Substitutions in a nanobody directed at a bacterial PIN-family protein

The target is a bacterial protein of the PIN family, annotated as the putative toxin component of a toxin-antitoxin system. The sequence used here may represent a single domain of the protein.

Target sequence: MKVVLDSNIYIAAFSSRGLCSSLFELCLDSTTILISEHIISEVSKNLIKKIKLPADKTNDIIIYLREQCIVKGYKKLSEKVCRDADDDNILALACDNRADYIITGDKDLLVLKKFDLIPIIDPREFWIIIKSKEGNSKNTMN

The site is largely helical and mixes charged side chains with hydrophobic ones. The binder is a 113-residue nanobody (VHH), and each chain is numbered sequentially rather than by an antibody scheme.

Starting nanobody: QVQLQESGGGLVQPGGSLRLSCAASGTTSTIILMGWYRQAPGKERELVASIIYDFTTNYAESVEGRFTISRDNVKNTLYLQMNSLKPEDTAMYYCRDVGTKSWGQGTQVTVSS

Structure prediction before any mutation:
């Protein structure tokens, strides 16, 4: 399963205890996370400026994201879809790389419900989907 | 390849304390997301606590307020301080690097009188 996480999911995951940190852990364990240079840049900027993480800790997190996620390029959308051009970058990444889900808390993205047959869902809805799949697929540890 | 070695398990009386350690080796990168898991006989392996870097923590409800996860980024070592131990905490405890899906071999914790 391939997923695209909106930049704010990462920022919340690395800044506070909550659903986003648990969701990020679950995605690392159970999915392939697709990430772009645009998302990496937004995460880095906001960890430094909004969260006030030291630059060295932020750099460690960025290296980690590059190692654990699949860094992908994408073709820009031929037409503007969202009010915010940065949201169009999320759609383009997902579409061009055939993601299975787009996970975001952004209402401007969520209102679309899907893009190019790709569901756009919030973190709580995705958590329920993944936990339902784990309940249906038991792994026996030896 | 990341290698994880747990230590600090043992036999302890109810109400006692233990501190588990997990040393990570075989990598030059900072391991950002690590966790402690446990498996009691006949049960599924379950998350006990996880930490992102050295500041974002999550705990299982059954251990909240009794256990504390922490790490030393310089030594690349993960810790679990276990206080107010109960017989139901008896299990094999495993360290995990979540990103690489690597497991340690485990350390046994036994809580009995």
């Amino acid at each position: 399963m391939k997923v695209v996480l909106d930049s704010n999911i990462y920022i919340a995951a690395f800044s506070s205890r909550g659903l986003c940190s648990s969701l990020f852990e679950l995605c690392l364990d159970s999915t392939t996370i697709l990430i772009s240079e645009h998302i990496i840049s937004e995460v880095s900027k906001n960890l430094i400026k909004k969260i006030k993480l030291p630059a060295d800790k932020t750099n460690d997190i960025i290296i980690y994201l590059r190692e654990q996620c699949i860094v992908k390029g994408y073709k820009k959308l031929s037409e503007k879809v969202c009010r915010d051009a940065d949201d169009d970058n999320i759609l383009a990444l997902a579409c061009d790389n055939r993601a299975d889900y787009i996970i975001t808390g952004d209402k401007d993205l969520l209102v679309l419900k899907k893009f190019d047959l790709i569901p756009i869902i919030d973190p709580r809805e995705f958590w329920i989907i993944i936990k339902s799949k784990e309940g249906n697929s038991k792994n026996t540890m030896n | 390849q990341v290698q994880l070695q747990e230590s600090g398990g043992g036999l302890v009386q109810p109400g006692g304390s233990l501190r588990l350690s997990c040393a990570a080796s075989g990598t030059t990168s900072t391991i950002i997301l690590m966790g402690w898991y446990r498996q009691a006989p006949g049960k599924e392996r379950e998350l006990v606590a996880s930490i992102i870097y050295d500041f974002t923590t999550n705990y299982a409800e059954s251990v909240e307020g009794r256990f504390t996860i922490s790490r030393d980024n310089v030594k690349n070592t993960l810790y679990l301080q276990m206080n107010s131990l109960k017989p139901e905490d008896t299990a094999m405890y495993y360290c995990r690097d979540v990103g690489t899906k690597s497991w340690g071999q485990g350390t046994q914790v036994t809580v009995s009188s």

All structures and binding effects described here are inferred by computation, not observed in experiments.

In the starting model, the binder's CDR1 lies against target residues E25, D60 and Y64. CDR2 meets the target around F14, S21, L53 and K57, CDR3 reaches target D29, and framework residues touch target R17 and M141. Each round applies one or two substitutions to the reference, meaning the best design so far, and compares the variant with it. Substitutions always refer to the binder.

Round 1. L33Y in CDR1 and K101I in CDR3 are introduced together, and the modelled interface deteriorates sharply. In the reference, binder L33 packs against target E25, while binder K101 rests on target D29 and forms a hydrogen bond to its backbone. The variant cannot be placed on the target with confidence, so its contacts are unknown. Tyrosine may be too bulky for position 33, and isoleucine has no side-chain donor to replace that of lysine, but the pairing does not show which matters. Neither substitution is kept.

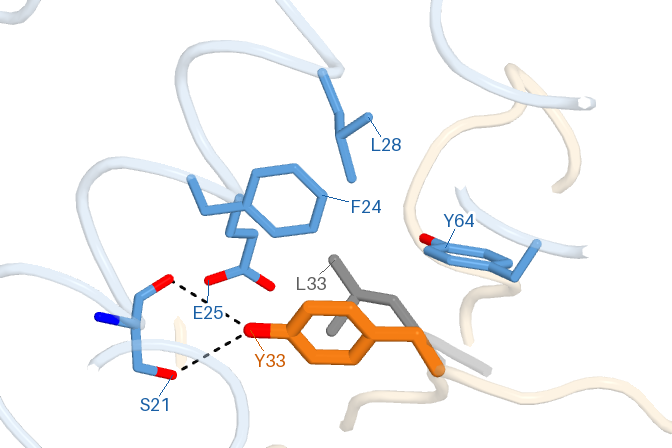
L33Y is shown with target S21, F24, E25, L28 and Y64, with the old side chain in gray, the new one in orange and the target's residues in blue. Here and below, any dashes link polar atoms that lie close in one sampled model; the description keeps to bonds found in a majority of the models.

Round 2. With K101H alone, predicted binding is essentially unchanged. The histidine still packs against target D29, but the hydrogen bond that lysine makes to the backbone of that residue is gone. This suggests that neither the bond nor a full positive charge at this CDR3 position contributes much. The reference retains K101.

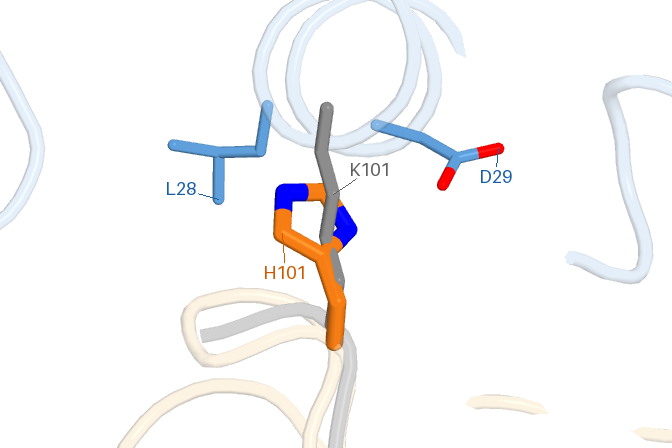
K101H is shown beside target L28 and D29.

Round 3. T100Y, also in CDR3, is predicted to be harmless but of no real benefit. The original threonine only grazes target Q68, whereas the longer tyrosine reaches target E67 and forms a hydrogen bond with it. Elsewhere, binder framework residue R45 loses its packing against target M141. The gain and loss may offset each other, or a hydrogen bond at the edge of the site may be worth little because water can satisfy the same groups. The substitution is not adopted.

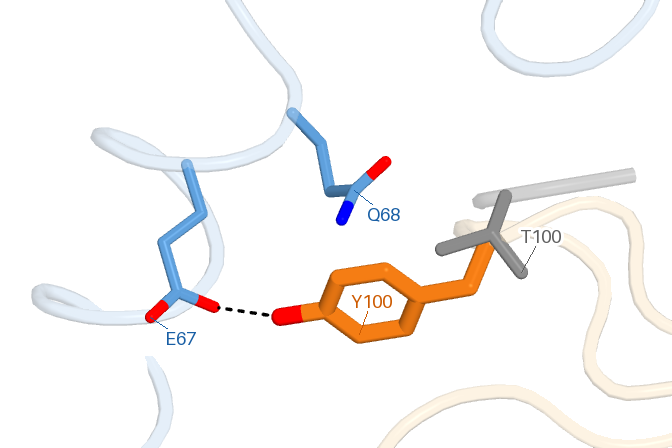
T100Y is shown with target E67 and Q68.

Round 4. T30G in CDR1 is combined with F55R in CDR2, and predicted binding is greatly reduced. Binder T30 makes only marginal contact with target D60 in the reference, while binder F55 packs against target L53. No reliable pose is obtained for the variant. Placing a charged arginine against a leucine is a plausible cause, since it gives up a hydrophobic pairing, although glycine could also loosen CDR1. The two effects cannot be separated, and both substitutions are discarded.

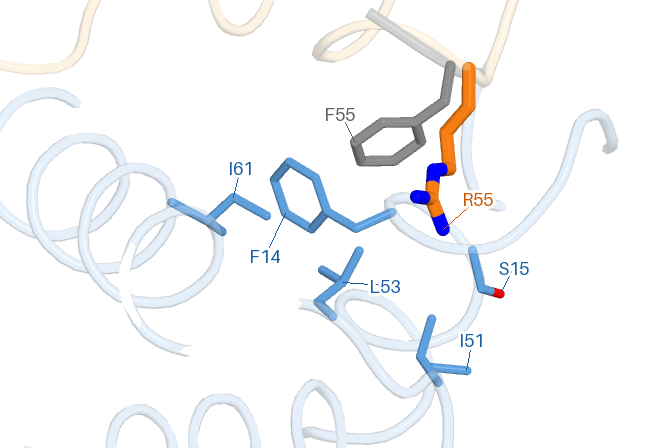
F55R is shown among target F14, S15, I51, L53 and I61.

Round 5. The single CDR1 substitution I32R is predicted to be harmful. The reference isoleucine packs against target D60 and Y64, and with arginine the binding geometry becomes uncertain. A positive charge might seem a good match for D60, but the existing contact is one of packing. A long, strongly hydrated side chain is probably a poor replacement for a compact hydrophobic one here. I32 stays in the reference.

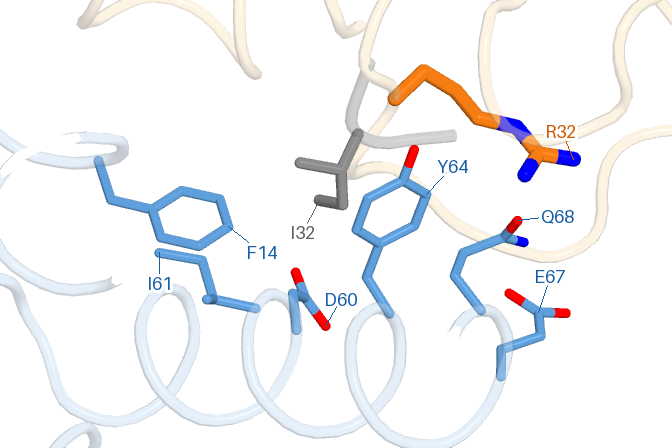
I32R is shown with target F14, D60, I61, Y64, E67 and Q68.

Round 6. When S29G accompanies I32R in CDR1, the modelled interface deteriorates relative to the reference. Binder S29 has only a glancing contact with target E67, and binder I32 supplies the packing on target D60 and Y64. Again there is no dependable pose. The result resembles that of I32R alone, so any backbone freedom added by glycine does not appear to make room for the arginine. The pair is dropped.

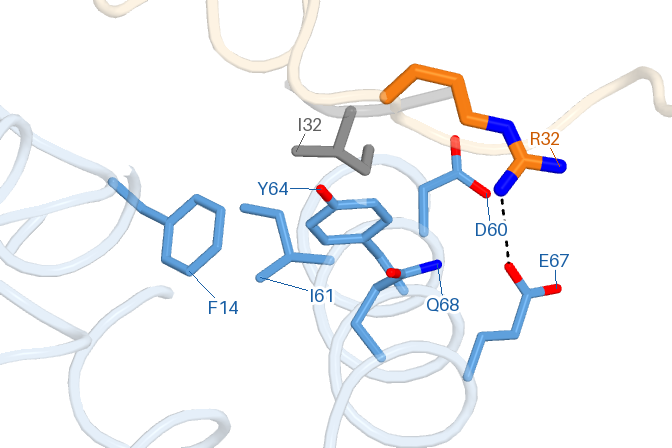
I32R, from the variant that also carries S29G, is shown near target F14, D60, I61 and Y64.

Round 7. I32L leaves predicted binding about where it was. Leucine keeps the packing against target Y64 and touches target I61 in place of D60. It has the same size and nonpolar character as isoleucine but branches one carbon farther from the backbone. The site therefore seems to tolerate a modest change of shape, provided that volume and hydrophobicity are preserved. With no advantage from the exchange, the reference keeps isoleucine.

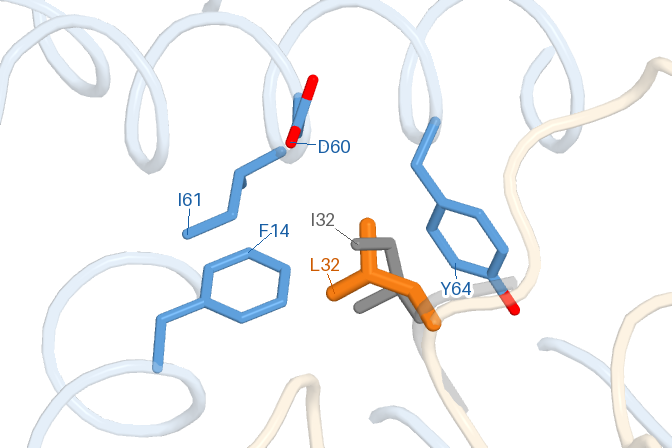
I32L is shown with target F14, D60, I61 and Y64.

Round 8. L33K is predicted to be very harmful. The CDR1 leucine packs against target E25, and lysine could in principle form a salt bridge with that glutamate, yet the variant has no credible placement on the target. Binder S50 already forms a hydrogen bond with E25, and position 33 may serve mainly to cover nonpolar surface beside it. As at position 32, a neighbouring acid is not sufficient reason to introduce a positive charge. The lysine is rejected.

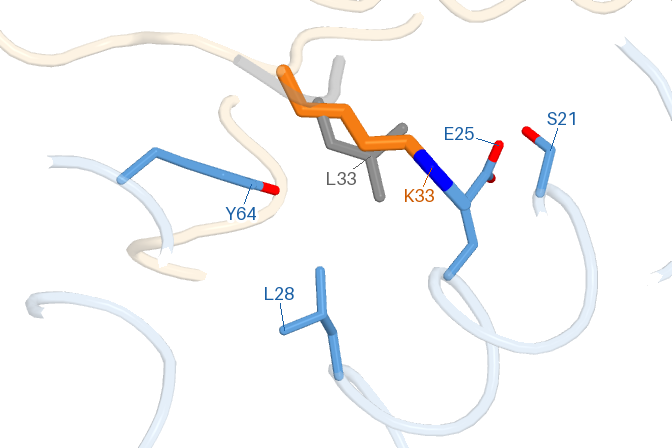
L33K is shown with target S21, E25, L28 and Y64.

Round 9. With I32T, the modelled interface deteriorates severely. The packing of binder I32 against target D60 and Y64 gives way to a complex too uncertain to interpret. Threonine shares the branching pattern of isoleucine, but it is smaller and carries a hydroxyl group. Since leucine is tolerated, nonpolar bulk probably matters more at this position than the location of the branch. The reference is unaltered.

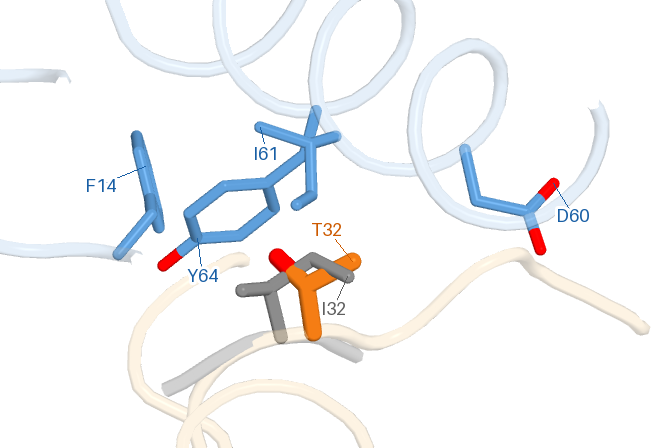
I32T is shown beside target F14, D60, I61 and Y64.

Round 10. V98T in CDR3 has no appreciable effect on predicted binding. Valine only brushes target E25 and L28, and the similarly sized threonine does the same while also brushing target D29. A salt bridge appears elsewhere, between binder framework residue E44 and target K138, without an overall benefit. Both side chains seem too short to engage this surface, which would explain why their polarity makes little difference. Threonine is not carried forward.

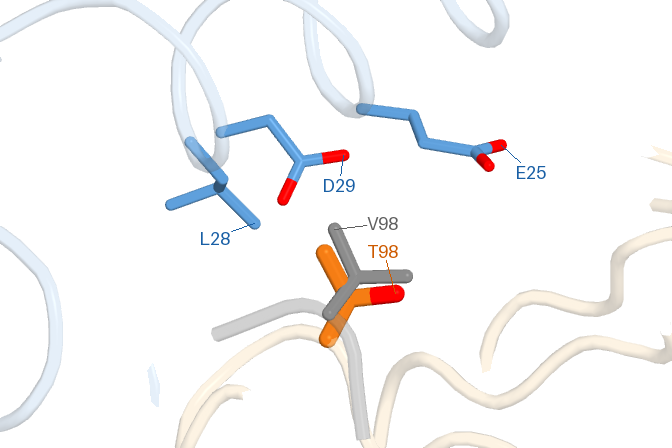
V98T is shown with target E25, L28 and D29.

Round 11. I32P is made in CDR1, and predicted binding is strongly reduced. The variant yields no trustworthy pose to compare with the packing of isoleucine on target D60 and Y64. Proline is largely nonpolar, but its ring restricts the backbone, removes the amide hydrogen and projects less far. It may distort the loop, leave the contact unfilled, or both. Isoleucine is retained.

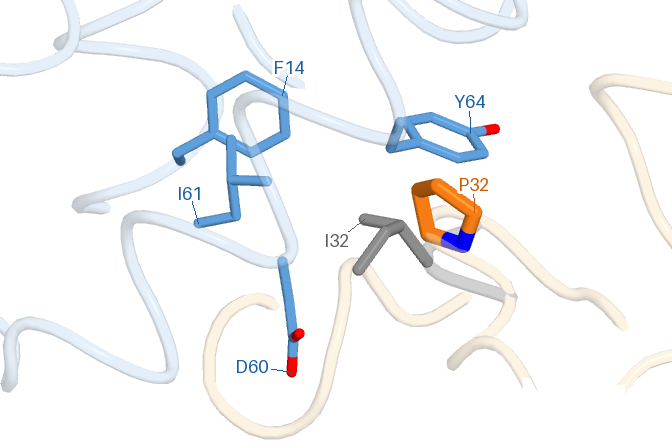
I32P, with the variant laid onto the earlier design's pose, is shown with target F14, D60, I61 and Y64.

Round 12. With V98F in CDR3, the modelled interface improves. Where valine barely reaches target E25 and L28, phenylalanine packs against E25. The ring probably spans a gap that valine and threonine leave open, and a glutamate offers nonpolar methylene groups to pack on as well as a charge. Binder K101 loses both its packing and its hydrogen bond at target D29, a loss that appears affordable, in line with round 2. The V98F design becomes the reference.

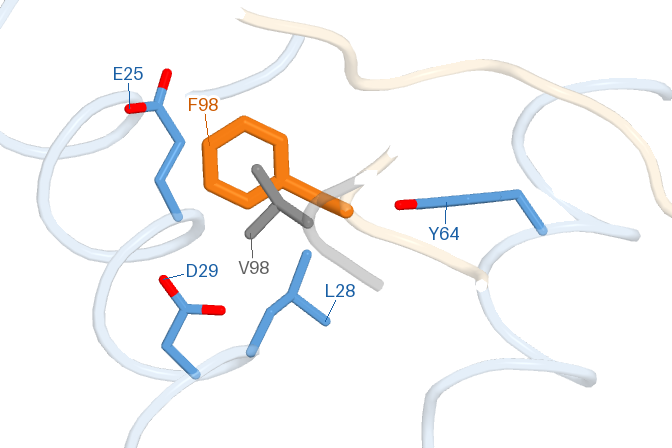
V98F is shown with target E25, L28, D29 and Y64.

Round 13. The CDR2 pair D54Y and T56L is predicted to be highly harmful. In the current reference, binder D54 forms a salt bridge with target K57, while binder T56 packs on target S16 and forms a hydrogen bond to the backbone of target F14. The position of the variant on the target is unresolved. Tyrosine removes the charge needed for the salt bridge, and leucine is both larger than threonine and without its hydroxyl. Either substitution could be responsible, and neither is kept.

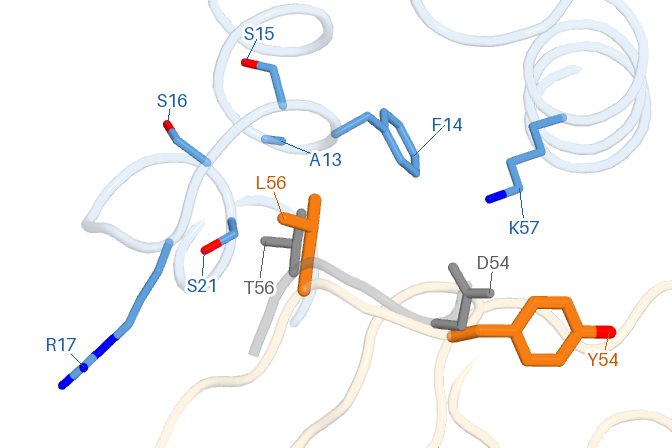
D54Y and T56L are shown with target A13, F14, S15, S16, R17, S21 and K57.

Round 14. I32W, tested on the reference containing F98, greatly reduces predicted binding. Tryptophan replaces the isoleucine that packs on target D60 and Y64, and no convincing complex results. Although it is hydrophobic, its large, rigid ring system probably exceeds the available space. Together with the earlier variants, this points to a narrow preference at position 32 for a medium-sized aliphatic side chain. The substitution is discarded.

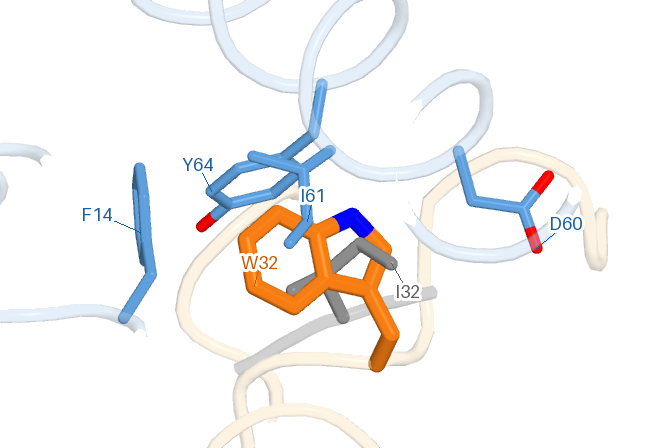
I32W is shown with target F14, D60, I61 and Y64.

Round 15. L33V in CDR1 and T56V in CDR2 are made together, and predicted binding is greatly improved. Binder L33 packs only on target E25, whereas V33 also packs on target L28 and Y64. Binder V56 gives up the hydrogen bond of threonine to the backbone of target F14 and instead packs against target F14, S15 and S16. Packing is also gained between binder I52 and target S21, binder F98 and target L28, and binder K101 and target D29. A smaller residue at position 33 may let the surfaces settle closer, while valine at 56 keeps the shape of threonine with a nonpolar surface. Neither is tested alone, so the credit belongs to the pair, and both enter the reference.

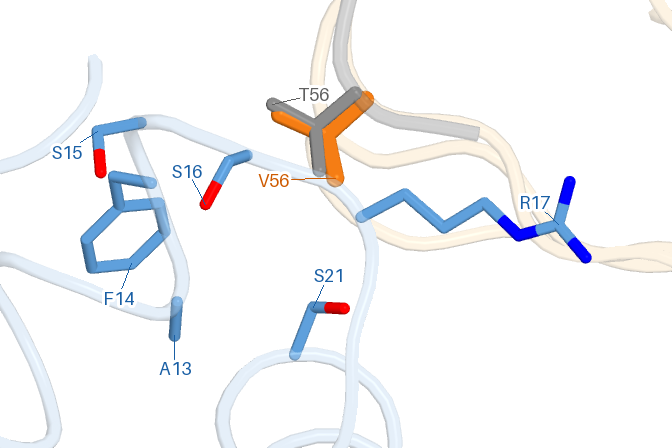
T56V, from the variant that also carries L33V, is shown with target A13, F14, S15, S16, R17 and S21.

Round 16. T30N in CDR1 is predicted to be helpful. Threonine lies just within reach of target D60 and Y64, whereas asparagine forms a hydrogen bond to the backbone of D60 and packs against Y64. Its amide extends farther than the threonine hydroxyl, which probably turns a marginal contact into a useful one. Binder F98 no longer packs on target L28, but the balance is favorable and N30 is kept.

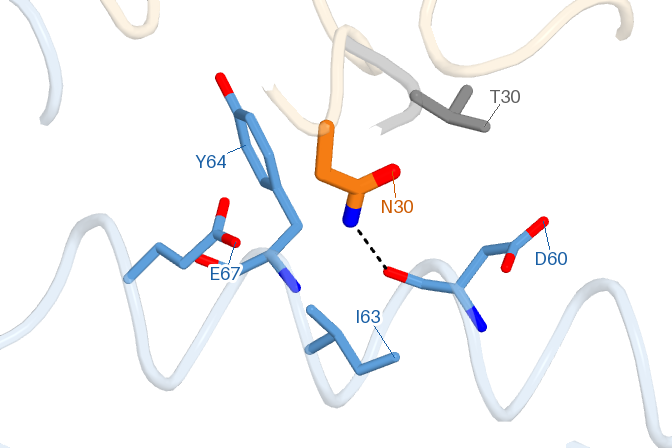
T30N is shown with target D60, I63, Y64 and E67.

The best design overall is that of round 16, carrying T30N, L33V, T56V and V98F. Its interface is modelled with confidence, and its predicted binding is much better than that of the starting nanobody.

Final nanobody: QVQLQESGGGLVQPGGSLRLSCAASGTTSNIIVMGWYRQAPGKERELVASIIYDFVTNYAESVEGRFTISRDNVKNTLYLQMNSLKPEDTAMYYCRDFGTKSWGQGTQVTVSS

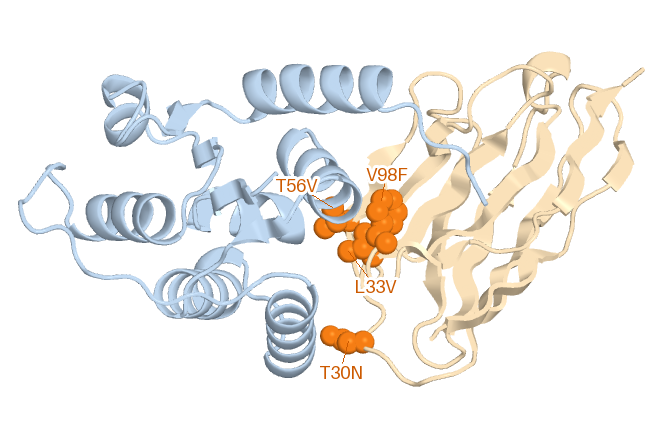
The whole final complex is shown with the target in pale blue, the binder in pale orange and the side chains that differ from the start as orange spheres.

For this target, the predictions favor closely fitted, mostly nonpolar side chains against the surface formed by target E25, L28, D60 and Y64. Binder position 32 is best served by isoleucine or leucine, position 98 by a ring such as phenylalanine that reaches target E25, and position 30 by an asparagine that bonds to the backbone of target D60. Compact valines at binder positions 33 and 56 are favored as a pair, the latter lying against target F14 to S16.

The favored design also preserves binder F55 against target L53 and binder D54 paired with target K57, although each is replaced only alongside another substitution. Further modelled support, not probed by substitution, comes from salt bridges of binder E64 with target R17 and binder R96 with target D29, and from hydrogen bonds of binder S50, Y53 and N58 with target E25, D60 and S21, respectively. Binder positions 100 and 101 each tolerate a replacement without gain.

The predictions disfavor arginine at position 32 and lysine at 33, despite the nearby acidic target residues, as well as threonine, proline or tryptophan at 32. Overall, they favor matching the size and shape of each side chain to its space over adding charges at this site.